# Mutating a minibinder against succinate dehydrogenase

The target is succinate dehydrogenase from a Paracoccaceae bacterium.

Target sequence: MRVWPLLTVALVVGCAPAQEAMDDVARAQAKGVVTPIVERNFPGTNATVVSDCVIDNASAGEILSIAQASVTGVDERTLKTVSDIIQRPDTINCVFRQGVFLFPEASNNG

Starting binder sequence: SNDEDDKILKILRKERKALIKAMRPLEKELKALEAAGEGDSAAGEAVFEALSELFLQYPHVSLQIVEVKKIKKARNN

The predicted pose of the binder on its target:
């Protein structure tokens, strides 16, 4: 009779669905914080384009920091974090190269 | 004074309107170049660089408007 090898590998994958749900919540909260900031910075534009690009180009740590402001309130650190992300070339590329128009076409002749 | 604040606001709003006026045709041009497969051409990169510079100026003008409005409101309280 052979000694049966213990095939039980401790799989630490049970947190993946919960982690994905928490990431989605953090992104939604962060977007709720970013959107009013973007609307103030880019009035008269399609602010959703900028907000989406900020979220898509933020690090995980930046997302969590911004999302925390939904509870603690927006402060100068939050504004600097959002501004830093907006200034990234990848964010600006997202706004102008892969999104919809930032400036809706006006119907006025002008 | 309120007159000075109003003059400053008028200048800043004119600057923001000028930024929009400059950016709209560049955004249209970049989209057209990308549709033609020329987004990464020298022309496409030049348009993108011009757009990027104007895009980064836009919030500075907008926040200056907010700041002057805040000063004016504080002065009138």
């Amino acid at each position: 009779m052979r000694v049966w090898p213990l095939l039980t590998v401790a799989l630490v994958v049970g947190c993946a669905p919960a982690q994905e749900a928490m990431d989605d919540v953090a992104r939604a909260q962060a977007k709720g914080v970013v959107t009013p900031i973007v609307e103030r910075n880019f009035p008269g534009t399609n602010a959703t384009v900028v907000s989406d690009c900020v979220i898509d180009n933020a690090s995980a740590g930046e997302i969590l920091s911004i999302a925390q402001a939904s509870v603690t309130g927006v402060d100068e650190r939050t504004l600097k974090t959002v501004s830093d992300i907006i200034q990234r070339p990848d964010t600006i590329n997202c706004v102008f190269r892969q999104g919809v128009f930032l400036f809706p076409e006006a119907s006025n002749n002008g | 004074s309120n007159d000075e604040d109003d003059k400053i606001l008028k200048i800043l709003r004119k600057e923001r309107k000028a930024l929009i006026k400059a950016m709209r045709p560049l955004e249209k041009e970049l989209k057209a170049l990308e549709a033609a497969g020329e987004g990464d051409s020298a022309a496409g990169e030049a348009v993108f660089e011009a757009l990027s510079e104007l895009f980064l100026q836009y919030p500075h003008v907008s926040l200056q408007i907010v700041e002057v409005k805040k000063i004016k409101k504080a002065r009138n309280n």

Every structure and binding outcome described here was computed rather than measured.

## Phe48Lys + Ser62Asp

The starting binder served as the first template. Its Phe48, in the second helix, lay against target Ile92, Asn93 and Arg97, while Ser62 touched Pro43 and hydrogen-bonded to the Asn41 backbone. The Phe48Lys + Ser62Asp mutant performed far worse in prediction and could not be placed reliably on the target. Either new charge might have been responsible, particularly a lysine beside Arg97.

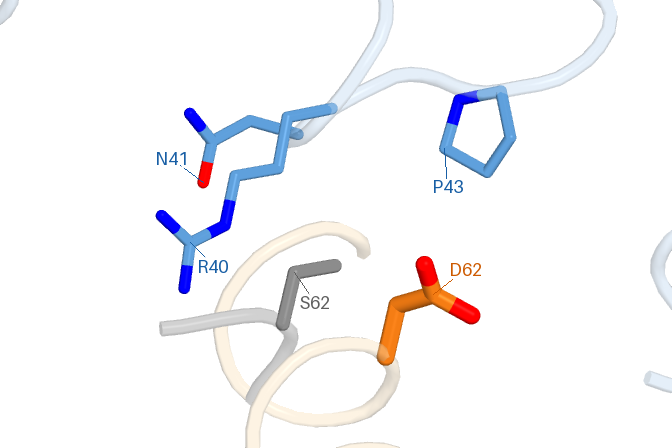
Ser62Asp near target Arg40, Asn41 and Pro43, with the old side chain gray, the new one orange and target residues blue. Here and below, any dashes link polar atoms that lie close in one sampled model; the discussion ignores those that don't recur across predictions.

## Glu27Tyr + Tyr58Leu

Glu27, in the first helix, hydrogen-bonded to the backbone of target Leu102 and Phe103. Tyr58 bonded to the Pro43 backbone and touched Phe42, Thr45 and Phe103. With Glu27Tyr + Tyr58Leu, the binder ended up with weaker predicted binding. Tyr27 kept nonpolar contacts, but Leu58 reached only Phe42. Both positions lost their hydrogen bonds, a plausible cost, since exposed loop backbone needs polar partners.

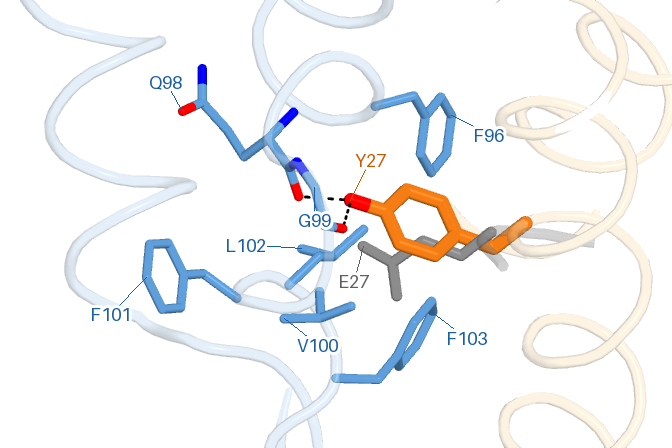
Glu27Tyr beside target Phe96, Phe101, Leu102 and Phe103.

## Arg24Lys

Arg24, in the first helix, rested against target Phe103. Arg24Lys was expected to strengthen the complex, and this mutant became the template. Lysine kept both the positive charge and the Phe103 contact, so the contacts did not explain the gain.

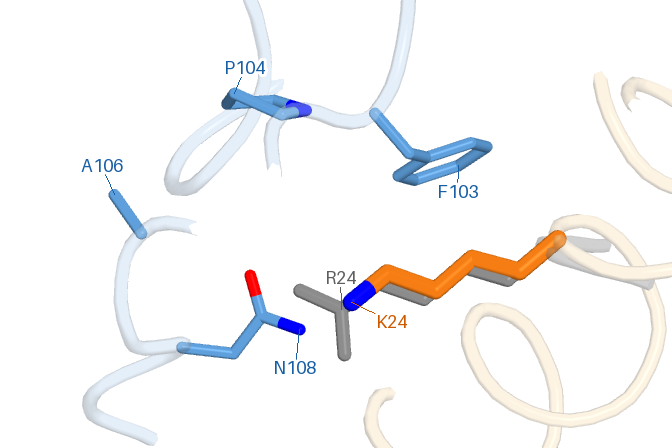
Arg24Lys near target Phe103, Pro104 and Ala106.

## Lys28Arg

Lys28, one helical turn further along, only grazed target Phe101. Lys28Arg probably made no difference to predicted binding, and the template was kept. Arginine was equally peripheral, which suggested little to gain from exchanging one long cation for another here.

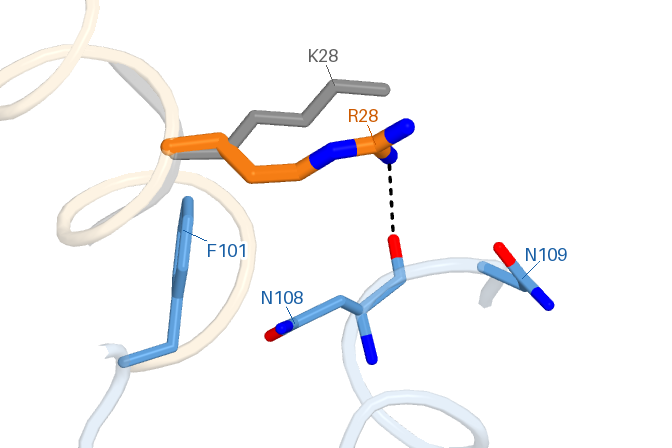
Lys28Arg near target Phe101, Asn108 and Asn109.

## Gly44Ser + Phe48Asn

Binder Gly44 brushed target Arg97, and Phe48 covered Ile92, Asn93 and Arg97. When Gly44Ser + Phe48Asn was compared with the template, its modelled binding was judged worse. Ser44 remained marginal. Asn48 hydrogen-bonded to Asn93 but gave up the packing, and binder Asp40 lost its salt bridge to Arg97. A small polar group was probably poor compensation for a broad nonpolar surface.

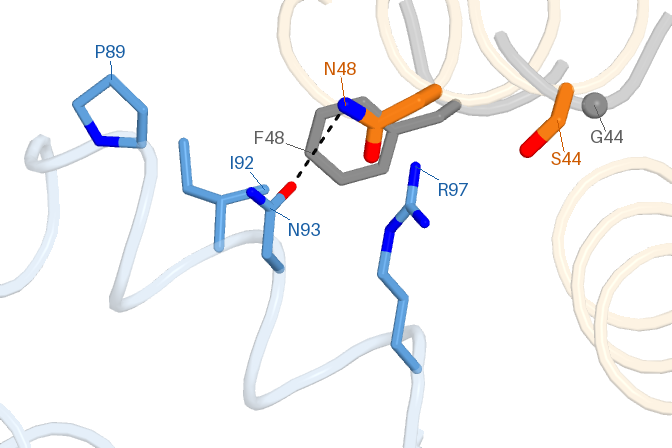
Gly44Ser + Phe48Asn near target Ile92, Asn93 and Arg97.

## Leu30Phe + Phe55Tyr

Binder Leu30 touched target Phe96, while Phe55 sat in a hydrophobic pocket lined by Phe42, Val50, Ile86, Ile92, Val95, Phe96 and Leu102. In silico, Leu30Phe + Phe55Tyr looked like a severe downgrade, with no dependable binding arrangement. Burying a tyrosine hydroxyl without a partner is costly, although the extra bulk at position 30 could also have interfered.

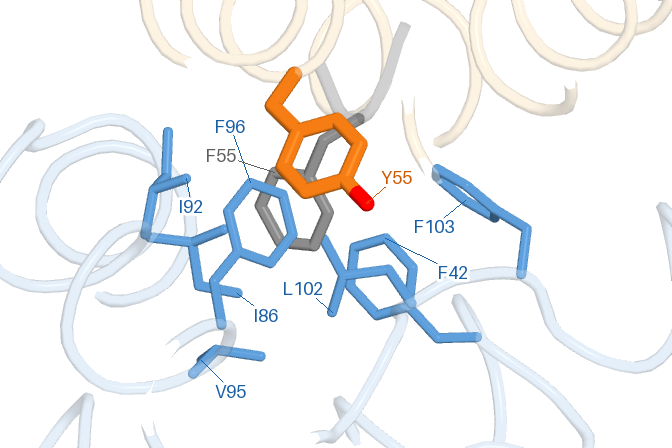
Phe55Tyr among target Phe42, Ile86, Ile92, Phe96 and Leu102.

## Phe48Trp + Leu51Ala

Phe48 lay over target Ile92, Asn93 and Arg97, and nearby Leu51 met Phe96. The Phe48Trp + Leu51Ala mutant was predicted to perform far worse than the template. Trp48 reached Pro89 and hydrogen-bonded to Asn93 but left Arg97. Ala51 still touched Phe96, though binder Met23 no longer did. Thinner packing around Phe96, an oversized indole, or both may have been to blame.

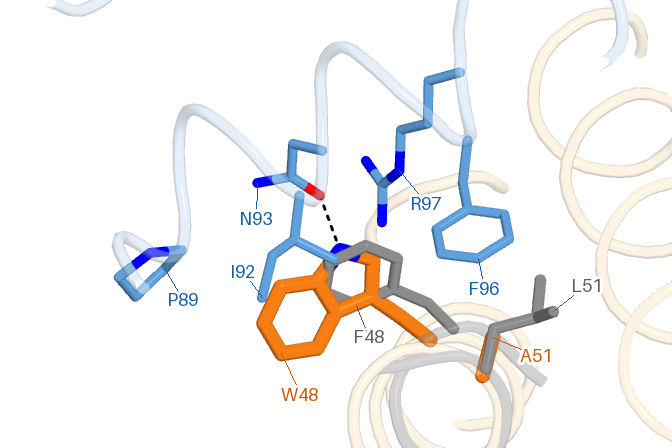
Phe48Trp + Leu51Ala near target Pro89, Ile92, Asn93, Phe96 and Arg97.

## Lys31Arg

Lys31, in the first helix, hydrogen-bonded to the backbone of target Phe96, Gln98 and Val100 and leaned on Phe101. With Lys31Arg, the binder was computed to bind about as well as before, so the template stood. Arginine kept those interactions and added a bond to the Val95 backbone. Lysine apparently served this site adequately already.

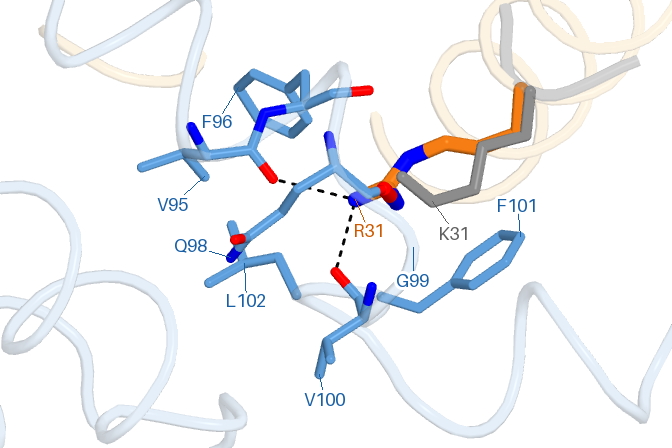
Lys31Arg beside target Val95, Phe96, Gln98, Val100 and Phe101.

## Lys31Phe

Lys31Phe replaced the same backbone-binding amine with an aromatic ring. This was expected to leave the strength of the complex unchanged, and Lys31 was retained. Phe31 lost the hydrogen bonds but lay against target Gly99 and Phe101, while binder Lys28 also settled against Phe101. Packing could evidently substitute for polar bonding here.

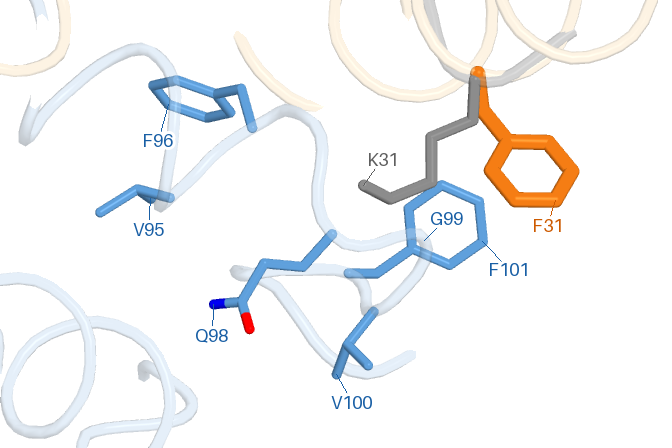
Lys31Phe beside target Phe96, Gly99, Val100 and Phe101.

## Lys24Ser

Lys24 rested on target Phe103. Lys24Ser probably had no effect on predicted binding and was not adopted. The short serine only skimmed Phe103, Glu105 and Ala106, and binder Met23 lost touch with Phe96. Neither length nor charge seemed essential at position 24.

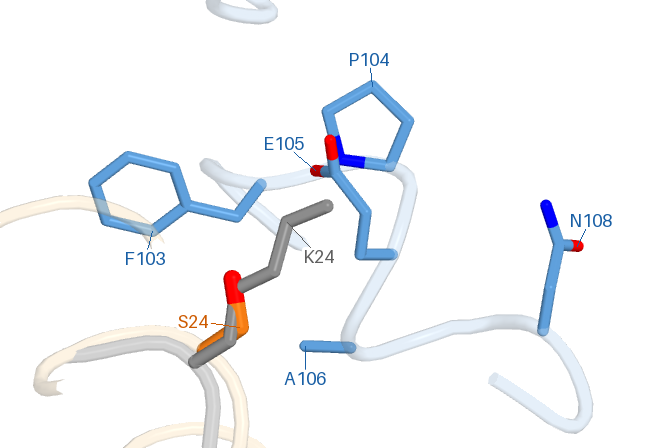
Lys24Ser near target Phe103, Glu105 and Ala106.

## Lys24Val + Tyr58Met

Lys24 and Tyr58 both touched target Phe103, and Tyr58 also engaged Phe42, Pro43 and Thr45. Against the template, the computed binding of Lys24Val + Tyr58Met was judged worse. Val24 contacted Phe101 and Phe103. Met58 kept Phe42 and Pro43 but lost Thr45, Phe103 and the backbone hydrogen bond. The resemblance to the Leu58 mutant pointed toward the missing tyrosine, although neither mutation at 58 was tested alone.

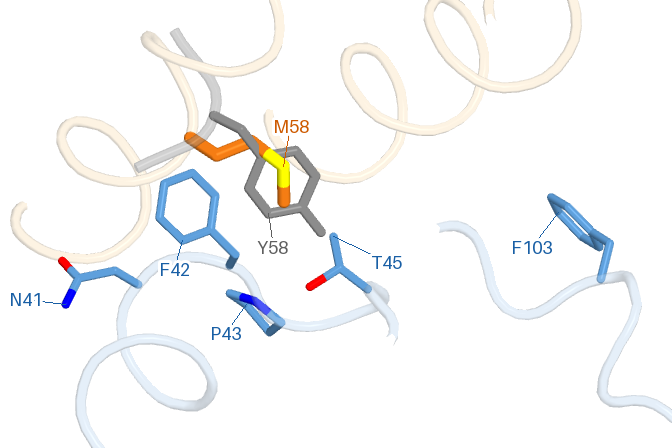
Tyr58Met near target Phe42, Pro43, Thr45 and Phe103.

## Arg16Tyr + Lys24Arg

Arg16, in the first helix, touched target Pro43, and Lys24 touched Phe103. In silico, Arg16Tyr + Lys24Arg looked like an even exchange, leaving the template in place. Tyr16 added a hydrogen bond to the Pro43 backbone and Arg24 extended to Ala106, while binder Ser62 lost contact with Asn41. Gains and losses may have cancelled.

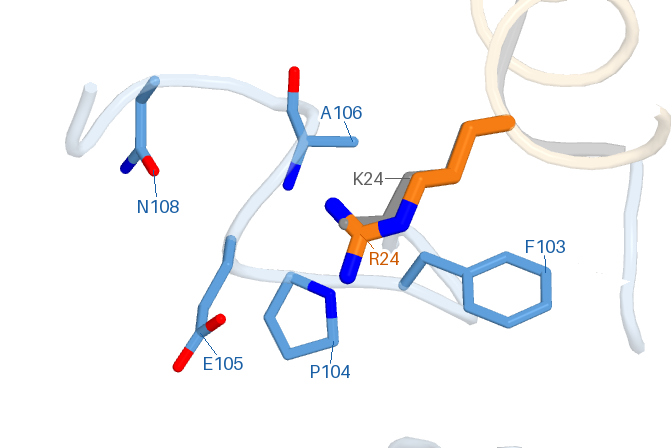
Lys24Arg near target Phe103, Glu105 and Ala106.

## Gly39Lys

Gly39, in the loop between the binder's helices, hydrogen-bonded through its backbone to target Arg97. The Gly39Lys mutant performed worse than the template in prediction. Lys39 brought a positive charge close to Arg97, the backbone bond disappeared, and binder Glu45 lost its salt bridge to that arginine. Repulsion was the likely cause, perhaps compounded by losing glycine's flexibility.

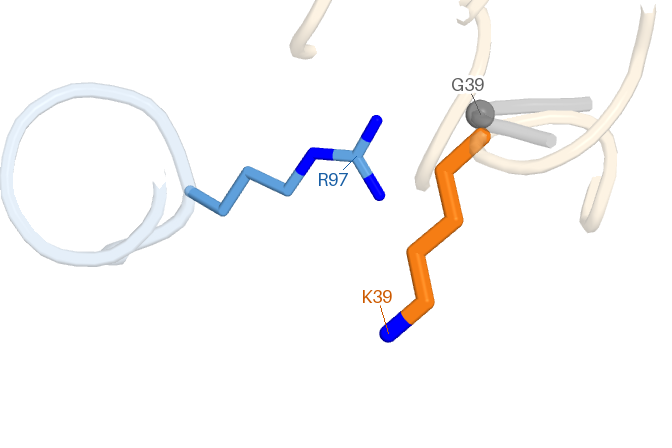
Gly39Lys beside target Arg97.

## Met23Gln

Met23, in the first helix, lay against target Phe96 and Phe103. With Met23Gln, the binder ended up far worse in predicted binding, and its position on the target was uncertain. Glutamine is about as long as methionine, so the likely problem was a polar amide between aromatic rings.

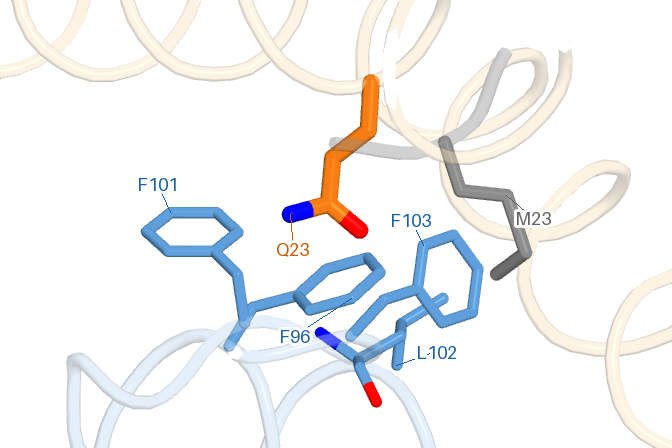
Met23Gln near target Phe96, Leu102 and Phe103.

## Lys24Arg + Phe48Met

Lys24 touched target Phe103, and Phe48 touched Ile92, Asn93 and Arg97. Lys24Arg + Phe48Met was expected to strengthen the complex and became the new template. Arg24, the starting residue restored, now lay against Glu105 and Ala106. Met48 kept the ring's partners and added Phe96. A flexible nonpolar chain may have fitted this surface more closely, but the two contributions were not separated.

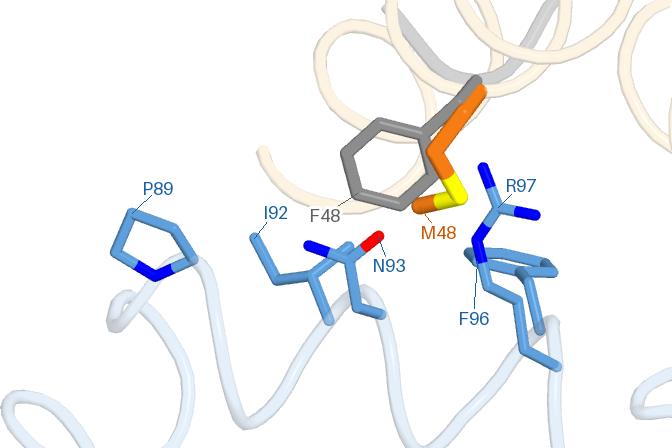
Phe48Met against target Ile92, Asn93, Phe96 and Arg97.

## Met23Leu + Phe55Tyr

In this template, Met23 touched target Phe103 and Phe55 still filled the hydrophobic pocket. Met23Leu + Phe55Tyr probably impaired binding severely, as the prediction gave no trustworthy complex. Tyr55 was common to this mutant and the similarly affected Leu30Phe + Phe55Tyr, which cast suspicion on its hydroxyl. Branched Leu23 might also have fitted poorly.

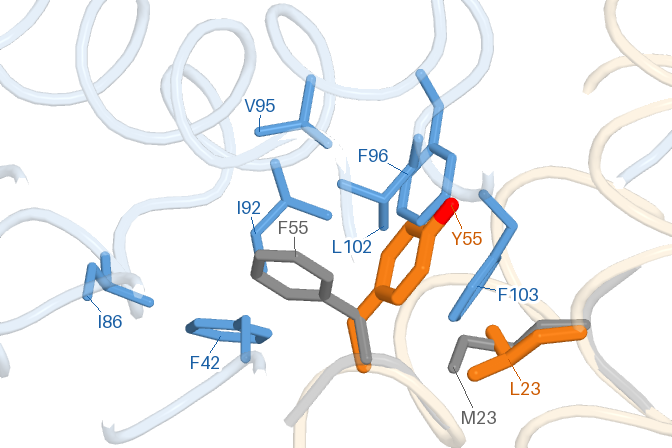
Met23Leu + Phe55Tyr laid onto the earlier design's pose, near target Phe42, Ile92, Phe96 and Phe103.

## Asp40Glu + Pro59Val

Asp40, in the binder's loop, formed a salt bridge with target Arg97, and Pro59, in the second helix, touched Asn41 and Phe42. The modelled binding of Asp40Glu + Pro59Val was judged better than the template's, and both mutations were kept. Glu40 lost the salt bridge, while Val59 contacted Phe42 and Gln87. Binder Phe55 shifted from Phe42, Val50 and Val95 toward Phe103, and Tyr58 gained a bond to the Phe42 backbone. Removing a proline may have let the helix seat better, though neither mutation was tested alone.

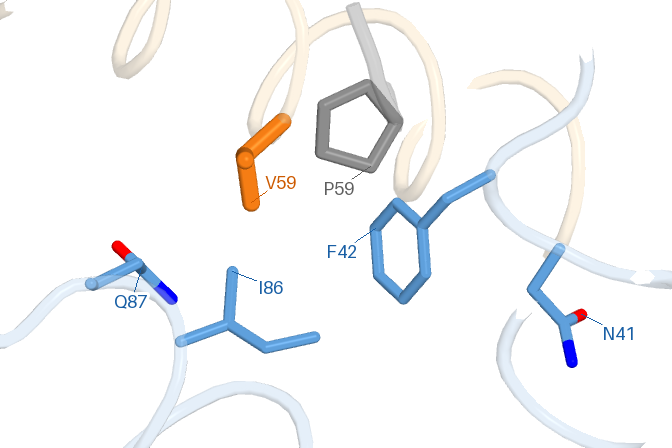
Pro59Val near target Asn41, Phe42, Ile86 and Gln87.

## The final design

This last mutant was the best overall, with a confidently modelled interface and far better predicted binding than the start. Its net mutations were Asp40Glu + Phe48Met + Pro59Val.

Final binder sequence: SNDEDDKILKILRKERKALIKAMRPLEKELKALEAAGEGESAAGEAVMEALSELFLQYVHVSLQIVEVKKIKKARNN

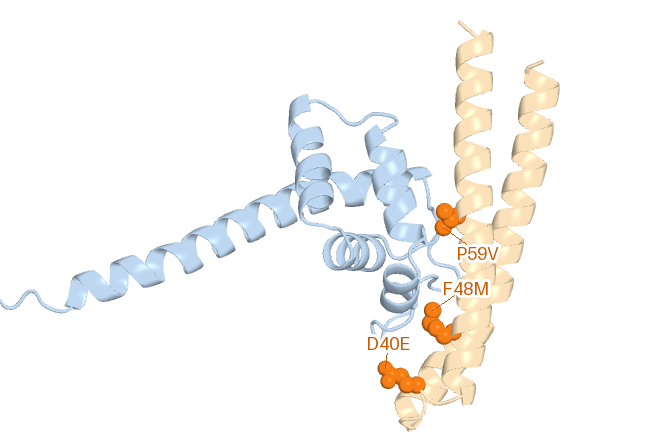
The final complex, with the target pale blue, the binder pale orange and side chains that differ from the start as orange spheres.

## What the target wants

The predictions favored a nonpolar center over target Ile86, Ile92, Phe96, Leu102 and Phe103, supplied by binder Met23, Leu30, Met48, Leu51 and Phe55. Position 48 did best with methionine, while mutants carrying lysine, asparagine or tryptophan there fell behind.

Around this center, they favored partners for the target's loop backbone: Glu27 for Leu102 and Phe103, and Tyr58 for Phe42 and Pro43. Target Arg97 was best met by acidic Glu34 and Glu45 and the backbone of Gly39. Val59 and Glu40 were favored as a pair, whereas binder positions 24, 28 and 31 tolerated substitution.

The predictions argued against a polar residue at 23 and a positive charge at 39. Less directly, because these mutations came in pairs, they also disfavored tyrosine at 55, alanine at 51, and losing Glu27 or Tyr58.